Designing a minibinder against an Smr domain-containing protein

The target was an Smr domain-containing protein from Betaproteobacteria, and the sequence used may represent just one domain of it.

Target sequence: MKNTFLICAMCGNPRQLLEKICPFCGEKDVLHEQKNHWDFFTINLESGLPRVEEAMQRFENQLEQLTGSSIRMLQVIHGQGSQGEGRIKKAFREAMQHGRWHQIISAYYFGEHLKASQTTYQFLIKQYPAIKTVLKPEMMGNPGITILILHTKNTQSLP

Starting design, a 64-residue minibinder: NQLEKDRKELEKLLKRIVKAKDRKEMMKIAKEYMKILKASTFDRNTKIYLFNRKPQAMFEFLDR

Predicted complex (target, then binder):
């Protein structure tokens, strides 16, 4: 199964099914197996220049519409403002960090950490190869976006 | 109320991971994080969300 791999229980790095030890951190335990195909969707929170409250409601409405779908990955465009102090960005990221949507969202990654030289990006392309399709080269390192991973049923999770 | 205590302790550990002195200390804190998370009574989706916060913090440490 060339599209299935083990996810490390300690660091989250993928490894081959026959690799007993995580090559990154040495951990033996496995969180789950993961298949390498994804559906994705883009949510633009700043389109139409909404107020913060309207942008947040838009996000929640779109999450509700995606419930039960096959979508696994989201690109959220929230902008950054002229000095990186955009009100939509700030409100969205603070809510995400405080776990407001943690029942739906399993992981988030801020765009400025998604550069080819960074460990975060190198981890993501191994675990979620579809991110190369979603994150075009001109959008790499963009603080105006956040990448989200949605929960799915875990058919092979252990311990 | 224990869940609140666990959530606050886990958040503290994430901050300490990012600011660890070296890789050995970072890994020690990451192990403590997992110990608390495994022993907790959080529901499945919450445990997955909290697990994913840990490697994110570890990568921030490595990239600083």
């Amino acid at each position: 199964m060339k599209n299935t791999f083990l996810i490390c229980a300690m660091c989250g790095n993928p490894r081959q099914l026959l690799e007993k030890i995580c090559p990154f951190c040495g951990e033996k335990d496995v969180l789950h197996e993961q298949k390498n195909h994804w559906d994705f969707f883009t949510i633009n929170l700043e389109s139409g220049l909404p107020r913060v409250e309207e942008a947040m409601q838009r996000f929640e409405n779109q999450l509700e519409q995606l419930t039960g779908s096959s979508i696994r990955m989201l690109q959220v465009i929230h902008g950054q403002g002229s000095q990186g102090e955009g009100r939509i960005k700030k409100a969205f990221r603070e809510a995400m960090q405080h776990g407001r949507w943690h029942q739906i969202i399993s992981a988030y990654y801020f765009g400025e950490h998604l550069k080819a030289s960074q460990t975060t990006y190198q981890f993501l392309i191994k675990q979620y190869p579809a991110i190369k399709t979603v994150l075009k080269p001109e959008m790499m390192g963009n603080p105006g976006i956040t990448i989200l991973i949605l929960h799915t049923k875990n058919t092979q999770s252990l311990p | 109320n224990q869940l609140e205590k666990d959530r606050k302790e886990l958040e503290k550990l994430l901050k300490r991971i990012v600011k660890a002195k070296d890789r050995k200390e970072m890994m020690k804190i990451a192990k403590e994080y997992m110990k608390i998370l495994k022993a907790s009574t959080f529901d499945r989706n919450t445990k997955i969300y909290l697990f994913n916060r840990k490697p994110q913090a570890m990568f921030e440490f490595l990239d600083r």

The site included a target strand running from Ser106 to Tyr109, nearby loop residues such as His102 and Gln103, a helical patch around Thr119 and Phe123, and a region near Met10 and Cys11. The binder's third helix supplied most of the starting contacts. Every structure and outcome here was computed, with nothing measured experimentally. Each design was made by substituting binder residues in the incumbent, the best design so far, and was then compared with it.

1. Gln56Phe, in the third helix, was expected to hurt binding badly. The glutamine had hydrogen-bonded to the backbone of target Tyr108, whereas the new design could not be placed reliably. A phenyl ring cannot supply that bond, which may explain the loss.

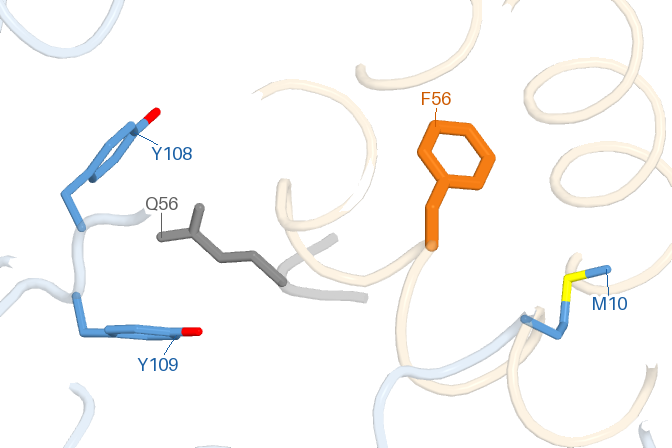
Gln56Phe overlaid on the earlier pose near target Met10, Tyr108 and Tyr109, with the old side chain gray, the new one orange and target residues blue. Each close-up shows one of several predicted models, with close polar atoms joined by dashes; the text counts only contacts that most of the models share.

2. With Thr46Ser, also in the third helix, predicted affinity decreased. Serine kept the hydrogen bonds to target His102 and Gln103 but no longer rested against His102. Threonine's extra methyl group therefore seemed to provide useful packing.

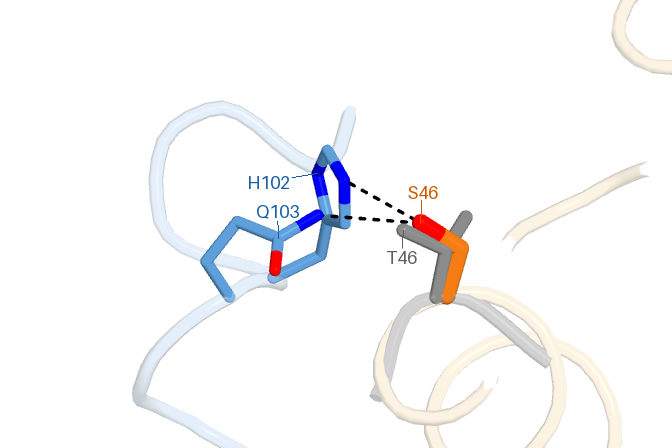
Thr46Ser beside target His102 and Gln103.

3. Asn52Gln, midway along the same helix, came out behind in the prediction. Both residues touched target Ala107, but only asparagine hydrogen-bonded to the backbone of target Ser106. The longer side chain apparently moved the amide out of position and offered little in return.

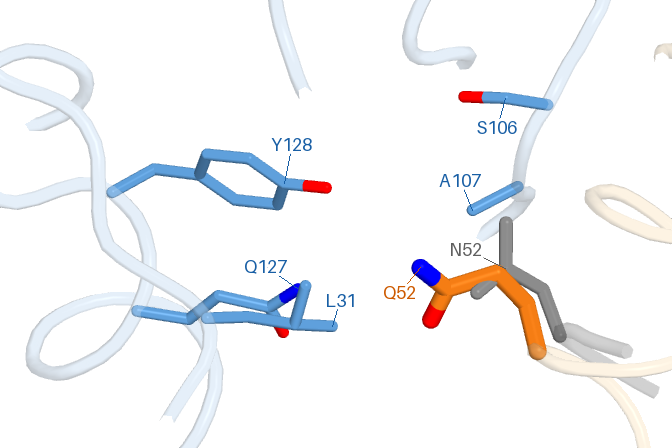
Asn52Gln near target Ser106, Ala107 and Gln127.

4. Tyr49Lys, a turn earlier, made the modelled interaction much weaker. Tyrosine had lain against target Gly99, His102 and Tyr108 and hydrogen-bonded to the backbone of Met96 and Gln97. With lysine, no dependable binding arrangement emerged. A flexible, charged chain was probably a poor replacement for a broad ring here.

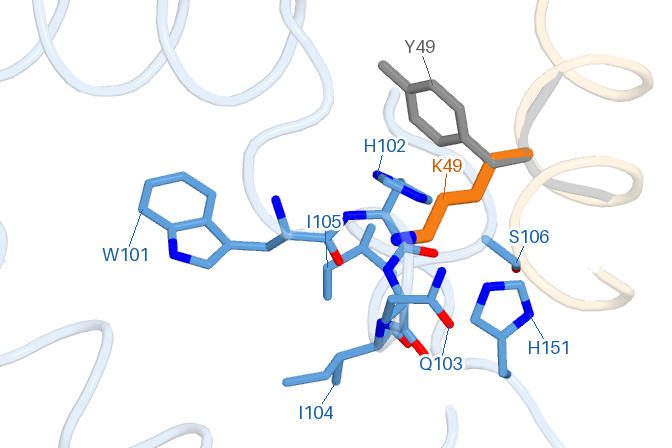
Tyr49Lys overlaid on the earlier pose near target His102, Ile105 and Ser106.

5. The Asp43His design was expected to be a weaker binder. Aspartate, in the loop before the third helix, had hydrogen-bonded to target Gln103, and the histidine design's placement was uncertain. A compact carboxylate may have accepted that bond more readily than an imidazole ring could.

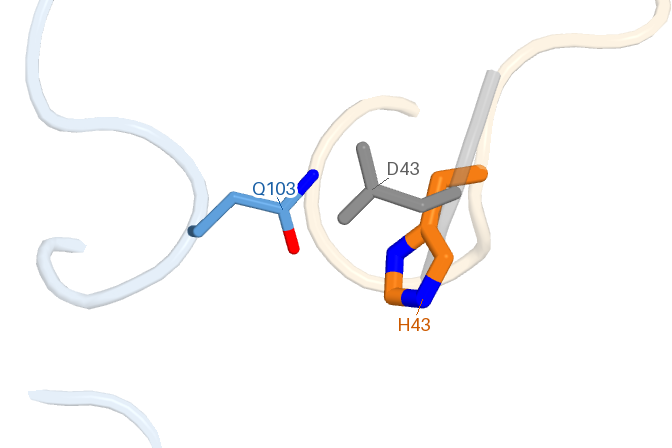
Asp43His beside target Gln103.

6. Asn52Phe increased predicted affinity. Like glutamine, phenylalanine gave up the bond to target Ser106 and stayed against Ala107, but its larger nonpolar surface plausibly repaid the loss. Elsewhere, binder Met27 met target Phe24, binder Phe51 met target Ile7, and binder Tyr49 gained a hydrogen bond to the backbone of target Gly99. This design became the incumbent.

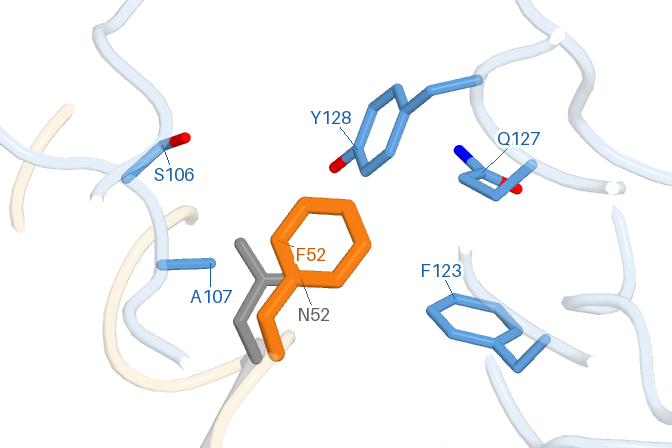
Asn52Phe near target Ser106, Ala107 and Phe123.

7. Arg53Val and Gln56Trp, both in the third helix, together came out far behind in the prediction. In the incumbent, both original residues leaned on and hydrogen-bonded to target Tyr108, and the arginine also bonded to the backbone of target Gln97. The pair of substitutions left no trustworthy model of the complex, and the damage could not be divided between them.

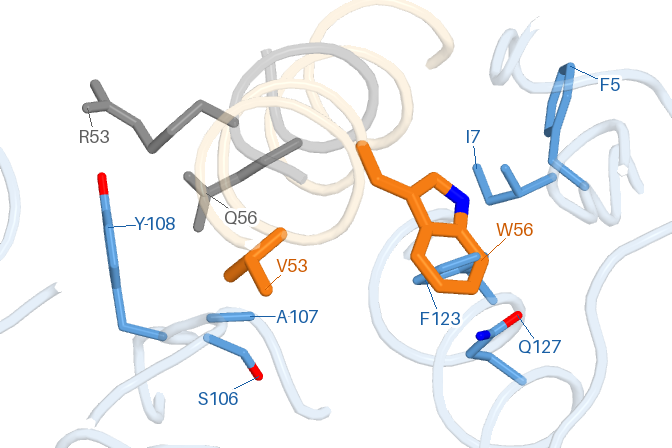
Arg53Val and Gln56Trp overlaid on the earlier pose near target Ser106, Ala107 and Tyr108.

8. Arg7Ile, in the first helix, sharply decreased predicted affinity. The arginine had reached the backbone of target His98 with a hydrogen bond, which isoleucine cannot make. The binder's position became uncertain, a larger effect than that bond alone readily explained.

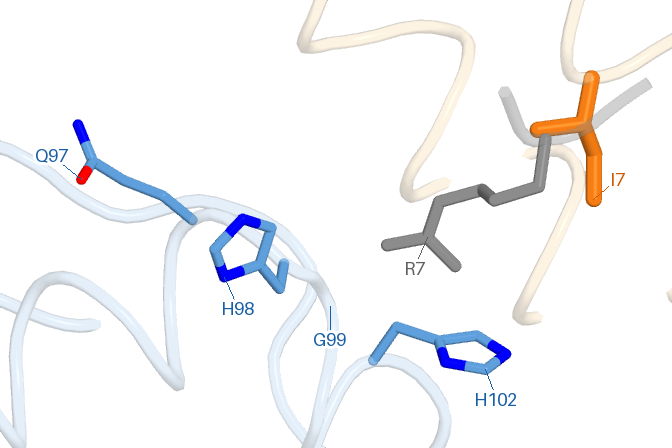
Arg7Ile near target Gln97, His98 and Gly99.

9. The modelled interaction got much weaker with Arg53Thr. Arginine had bridged target Gln97 and Tyr108, while the threonine design found no convincing fit. Although polar, threonine was probably too short to span those partners.

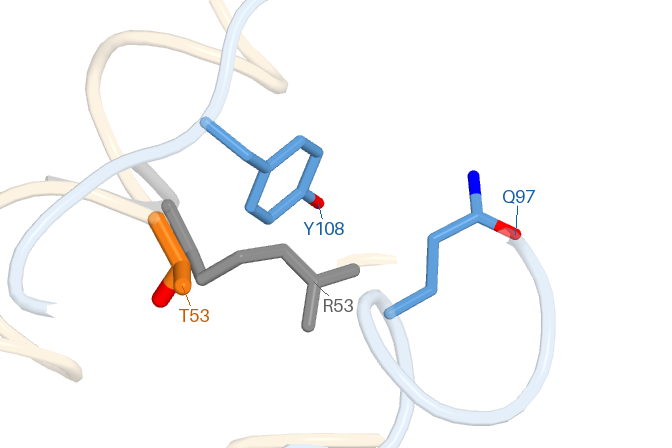
Arg53Thr beside target Gln97 and Tyr108.

10. Arg53Ser was expected to give a far weaker binder. Again the complex could not be modelled with confidence. Serine lacks threonine's branch, so crowding seemed a less likely cause than the loss of arginine's reach and guanidinium group between target Gln97 and Tyr108.

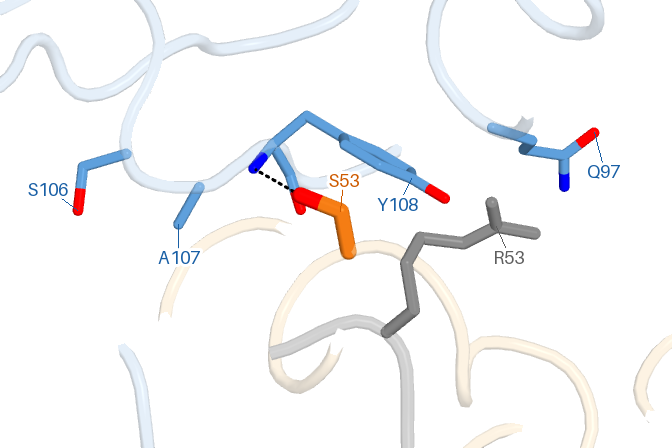
Arg53Ser near target Gln97, Ala107 and Tyr108.

11. Combining Phe51His and Lys54Thr in the third helix greatly decreased predicted affinity. Phenylalanine had sat among largely nonpolar target residues, including Ile7, Leu31 and Leu158. Lysine had hydrogen-bonded to target Asn13 and the backbone of Gly12. No reliable placement remained, and either the more polar ring or the shortened side chain could have been responsible.

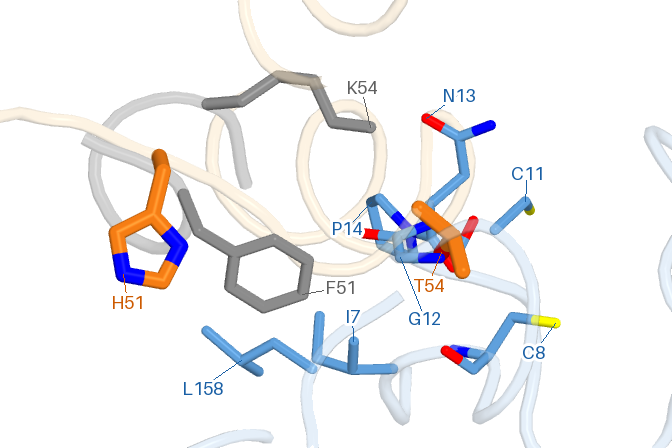
Phe51His and Lys54Thr overlaid on the earlier pose near target Ile7, Gly12, Asn13 and Leu158.

12. Asn45Gln, near the start of the third helix, was expected to hurt considerably. Glutamine still touched target Gln103 and His151 but lost the hydrogen bond to the Gln103 backbone. Binder Tyr49 and Gln56 also lost bonds, to target Gly99 and Tyr108 respectively, although binder Lys54 and Phe59 gained contacts. The position seemed to need asparagine's exact length.

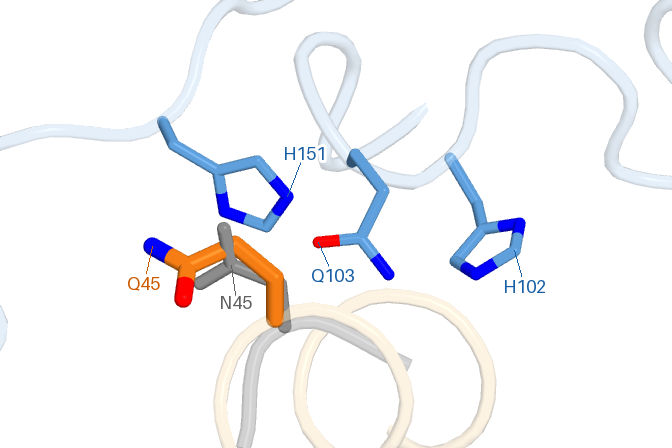
Asn45Gln beside target His102, Gln103 and His151.

13. The design carrying Arg7Glu and Arg53Gln came out far behind in the prediction. These substitutions removed the arginines that had bonded to target His98, Gln97 and Tyr108, and the binder had no well-defined position. Each site had already proved sensitive alone, so neither substitution could be singled out.

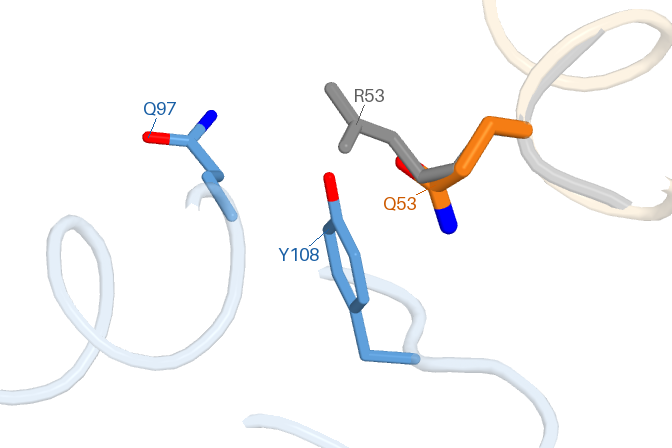
Arg53Gln overlaid on the earlier pose beside target Gln97 and Tyr108.

14. Lys38Tyr, in the second helix, weakened the modelled interaction. Lysine had only grazed target Pro159, and tyrosine found no lasting partner. Binder Met27, Lys54 and Phe59 lost contacts with target Phe24, Gly12 and Phe5 respectively. The cost appeared indirect, since the local contact explained little.

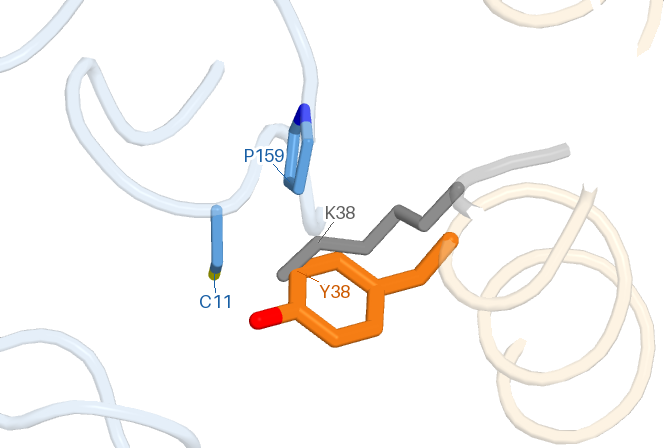
Lys38Tyr near target Cys11 and Pro159.

15. Phe51Leu with Arg53Thr was expected to be a much weaker binder. The ring beside target Ile7 and Leu31 and the bridge from target Gln97 to Tyr108 were both replaced, and the predicted arrangement was unreliable. Arg53Thr had already done comparable harm alone, so this design revealed little about leucine.

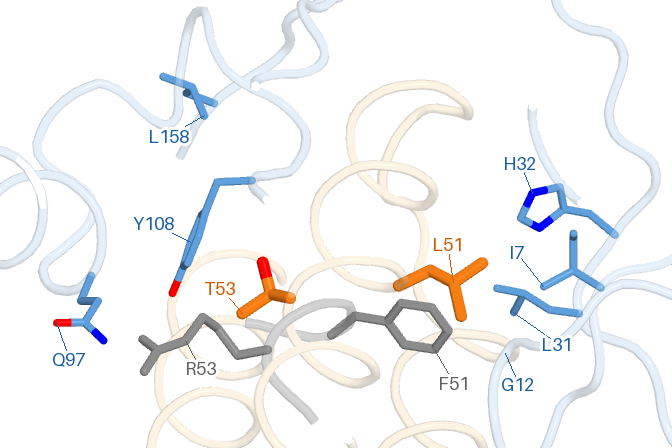
Phe51Leu and Arg53Thr near target Ile7, Leu31, Gln97 and Tyr108.

16. Predicted affinity fell with Phe59Ala, late in the third helix. The ring had touched target Phe5, Pro14, Thr119 and Phe123. Alanine kept the last two and added Thr120, and binder Phe52 reached target Gln127, but binder Arg44, Phe51 and Lys54 lost contacts. A methyl group probably buried too little surface to replace the ring.

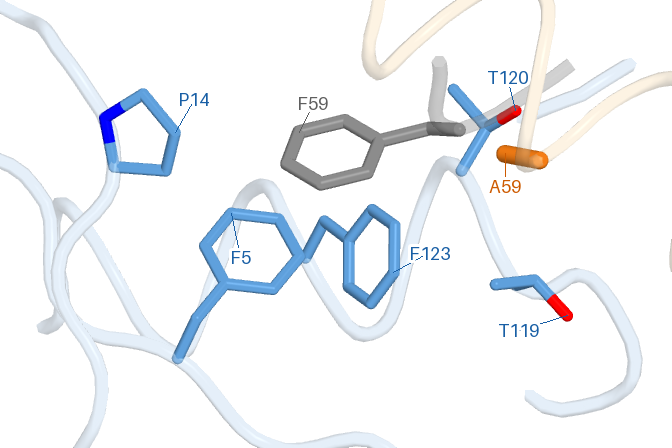
Phe59Ala among target Phe5, Pro14, Thr119, Thr120 and Phe123.

17. Glu60Leu, at the next position, made the modelled interaction far weaker. Glutamate had no consistent target partner, whereas leucine touched target His113. Binder Met58 also reached target Phe24, but hydrogen bonds from binder Arg44 to target Gln156 and from binder Thr46 to target Gln103 disappeared. The new packing may have disturbed the helix's seating, though the size of the loss remained unexplained.

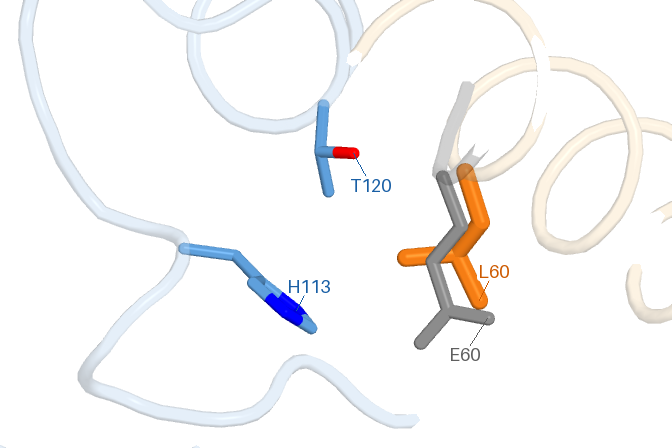
Glu60Leu near target His113 and Thr120.

18. Leu3Phe, in the first helix, and Pro55Gln, in the third, together came out ahead in the prediction. Position 3 made no sustained target contact before or after. Proline had rested on target Ile7 and Pro14, while glutamine hydrogen-bonded to the backbone of target Cys11. The binder shifted, bringing its Met34 onto target Met10 and its Lys38 into a salt bridge with target Glu27, while losing other contacts. Removing a proline may have relaxed the helix, but neither substitution was tested alone. Both were carried into the new incumbent.

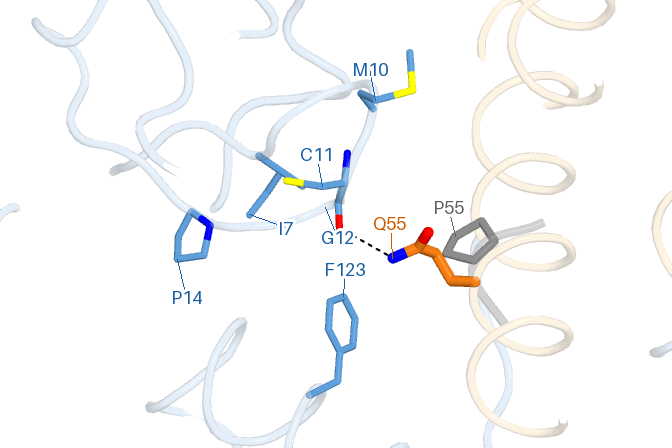
Pro55Gln near target Ile7, Cys11 and Pro14.

19. Tyr49Trp strengthened the modelled interaction. Tryptophan gave up tyrosine's hydrogen bonds to the target backbone, kept its packing against target Gly99, His102 and Tyr108, and extended it to Met96, Ile105 and Ser106. Binder Lys38 traded its salt bridge for contact with target Met10, and binder Arg7 lost its bond to target His98. Taken with the lysine result, this suggested that a broad aromatic surface mattered more here than tyrosine's hydroxyl. The substitution was kept.

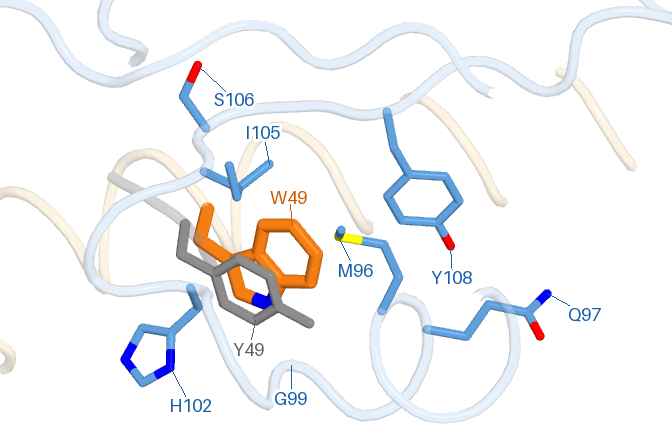
Tyr49Trp among target Met96, Gly99, His102, Ile105, Ser106 and Tyr108.

That last design was the best overall, carrying Leu3Phe, Tyr49Trp, Asn52Phe and Pro55Gln. It had a confidently modelled interface and was expected to be a far stronger binder than the starting design.

Final design: NQFEKDRKELEKLLKRIVKAKDRKEMMKIAKEYMKILKASTFDRNTKIWLFFRKQQAMFEFLDR

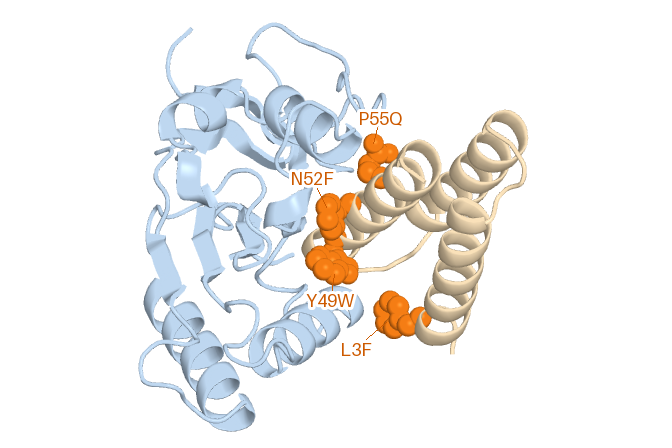
The final complex, with the target pale blue, the binder pale orange and side chains that differ from the start shown as orange spheres.

Against this target, the predictions favored a third helix combining large aromatic side chains with precisely placed polar ones. Binder position 49 did best with tryptophan, spread between target Met96, His102 and Tyr108. Position 52 preferred phenylalanine, finally lying along target Ala107 to Tyr109, and position 59 preferred its ring to alanine beside target Thr119 and Phe123. Binder Phe51 ended against target Cys11 and Cys25, but it was never varied alone.

Among polar binder residues, the predictions favored short Asp43, Asn45 and Thr46 around target His102 and Gln103, long Arg53 reaching the target Gln97 backbone, and the amide of Gln56 at target Tyr108. They also favored arginine at binder position 7, although its bond was absent from the final model, and Gln55 together with Phe3.

The substitutions to avoid, on these predictions, were those that shortened Arg53, lengthened Asn45, trimmed Thr46, or put a ring at position 43 or 56 or a lysine at 49. Larger or more hydrophobic side chains at the margins, such as Tyr38 and Leu60, were also disfavored. Added nonpolar surface was expected to help where the target offered a matching patch and the neighboring polar contacts largely survived.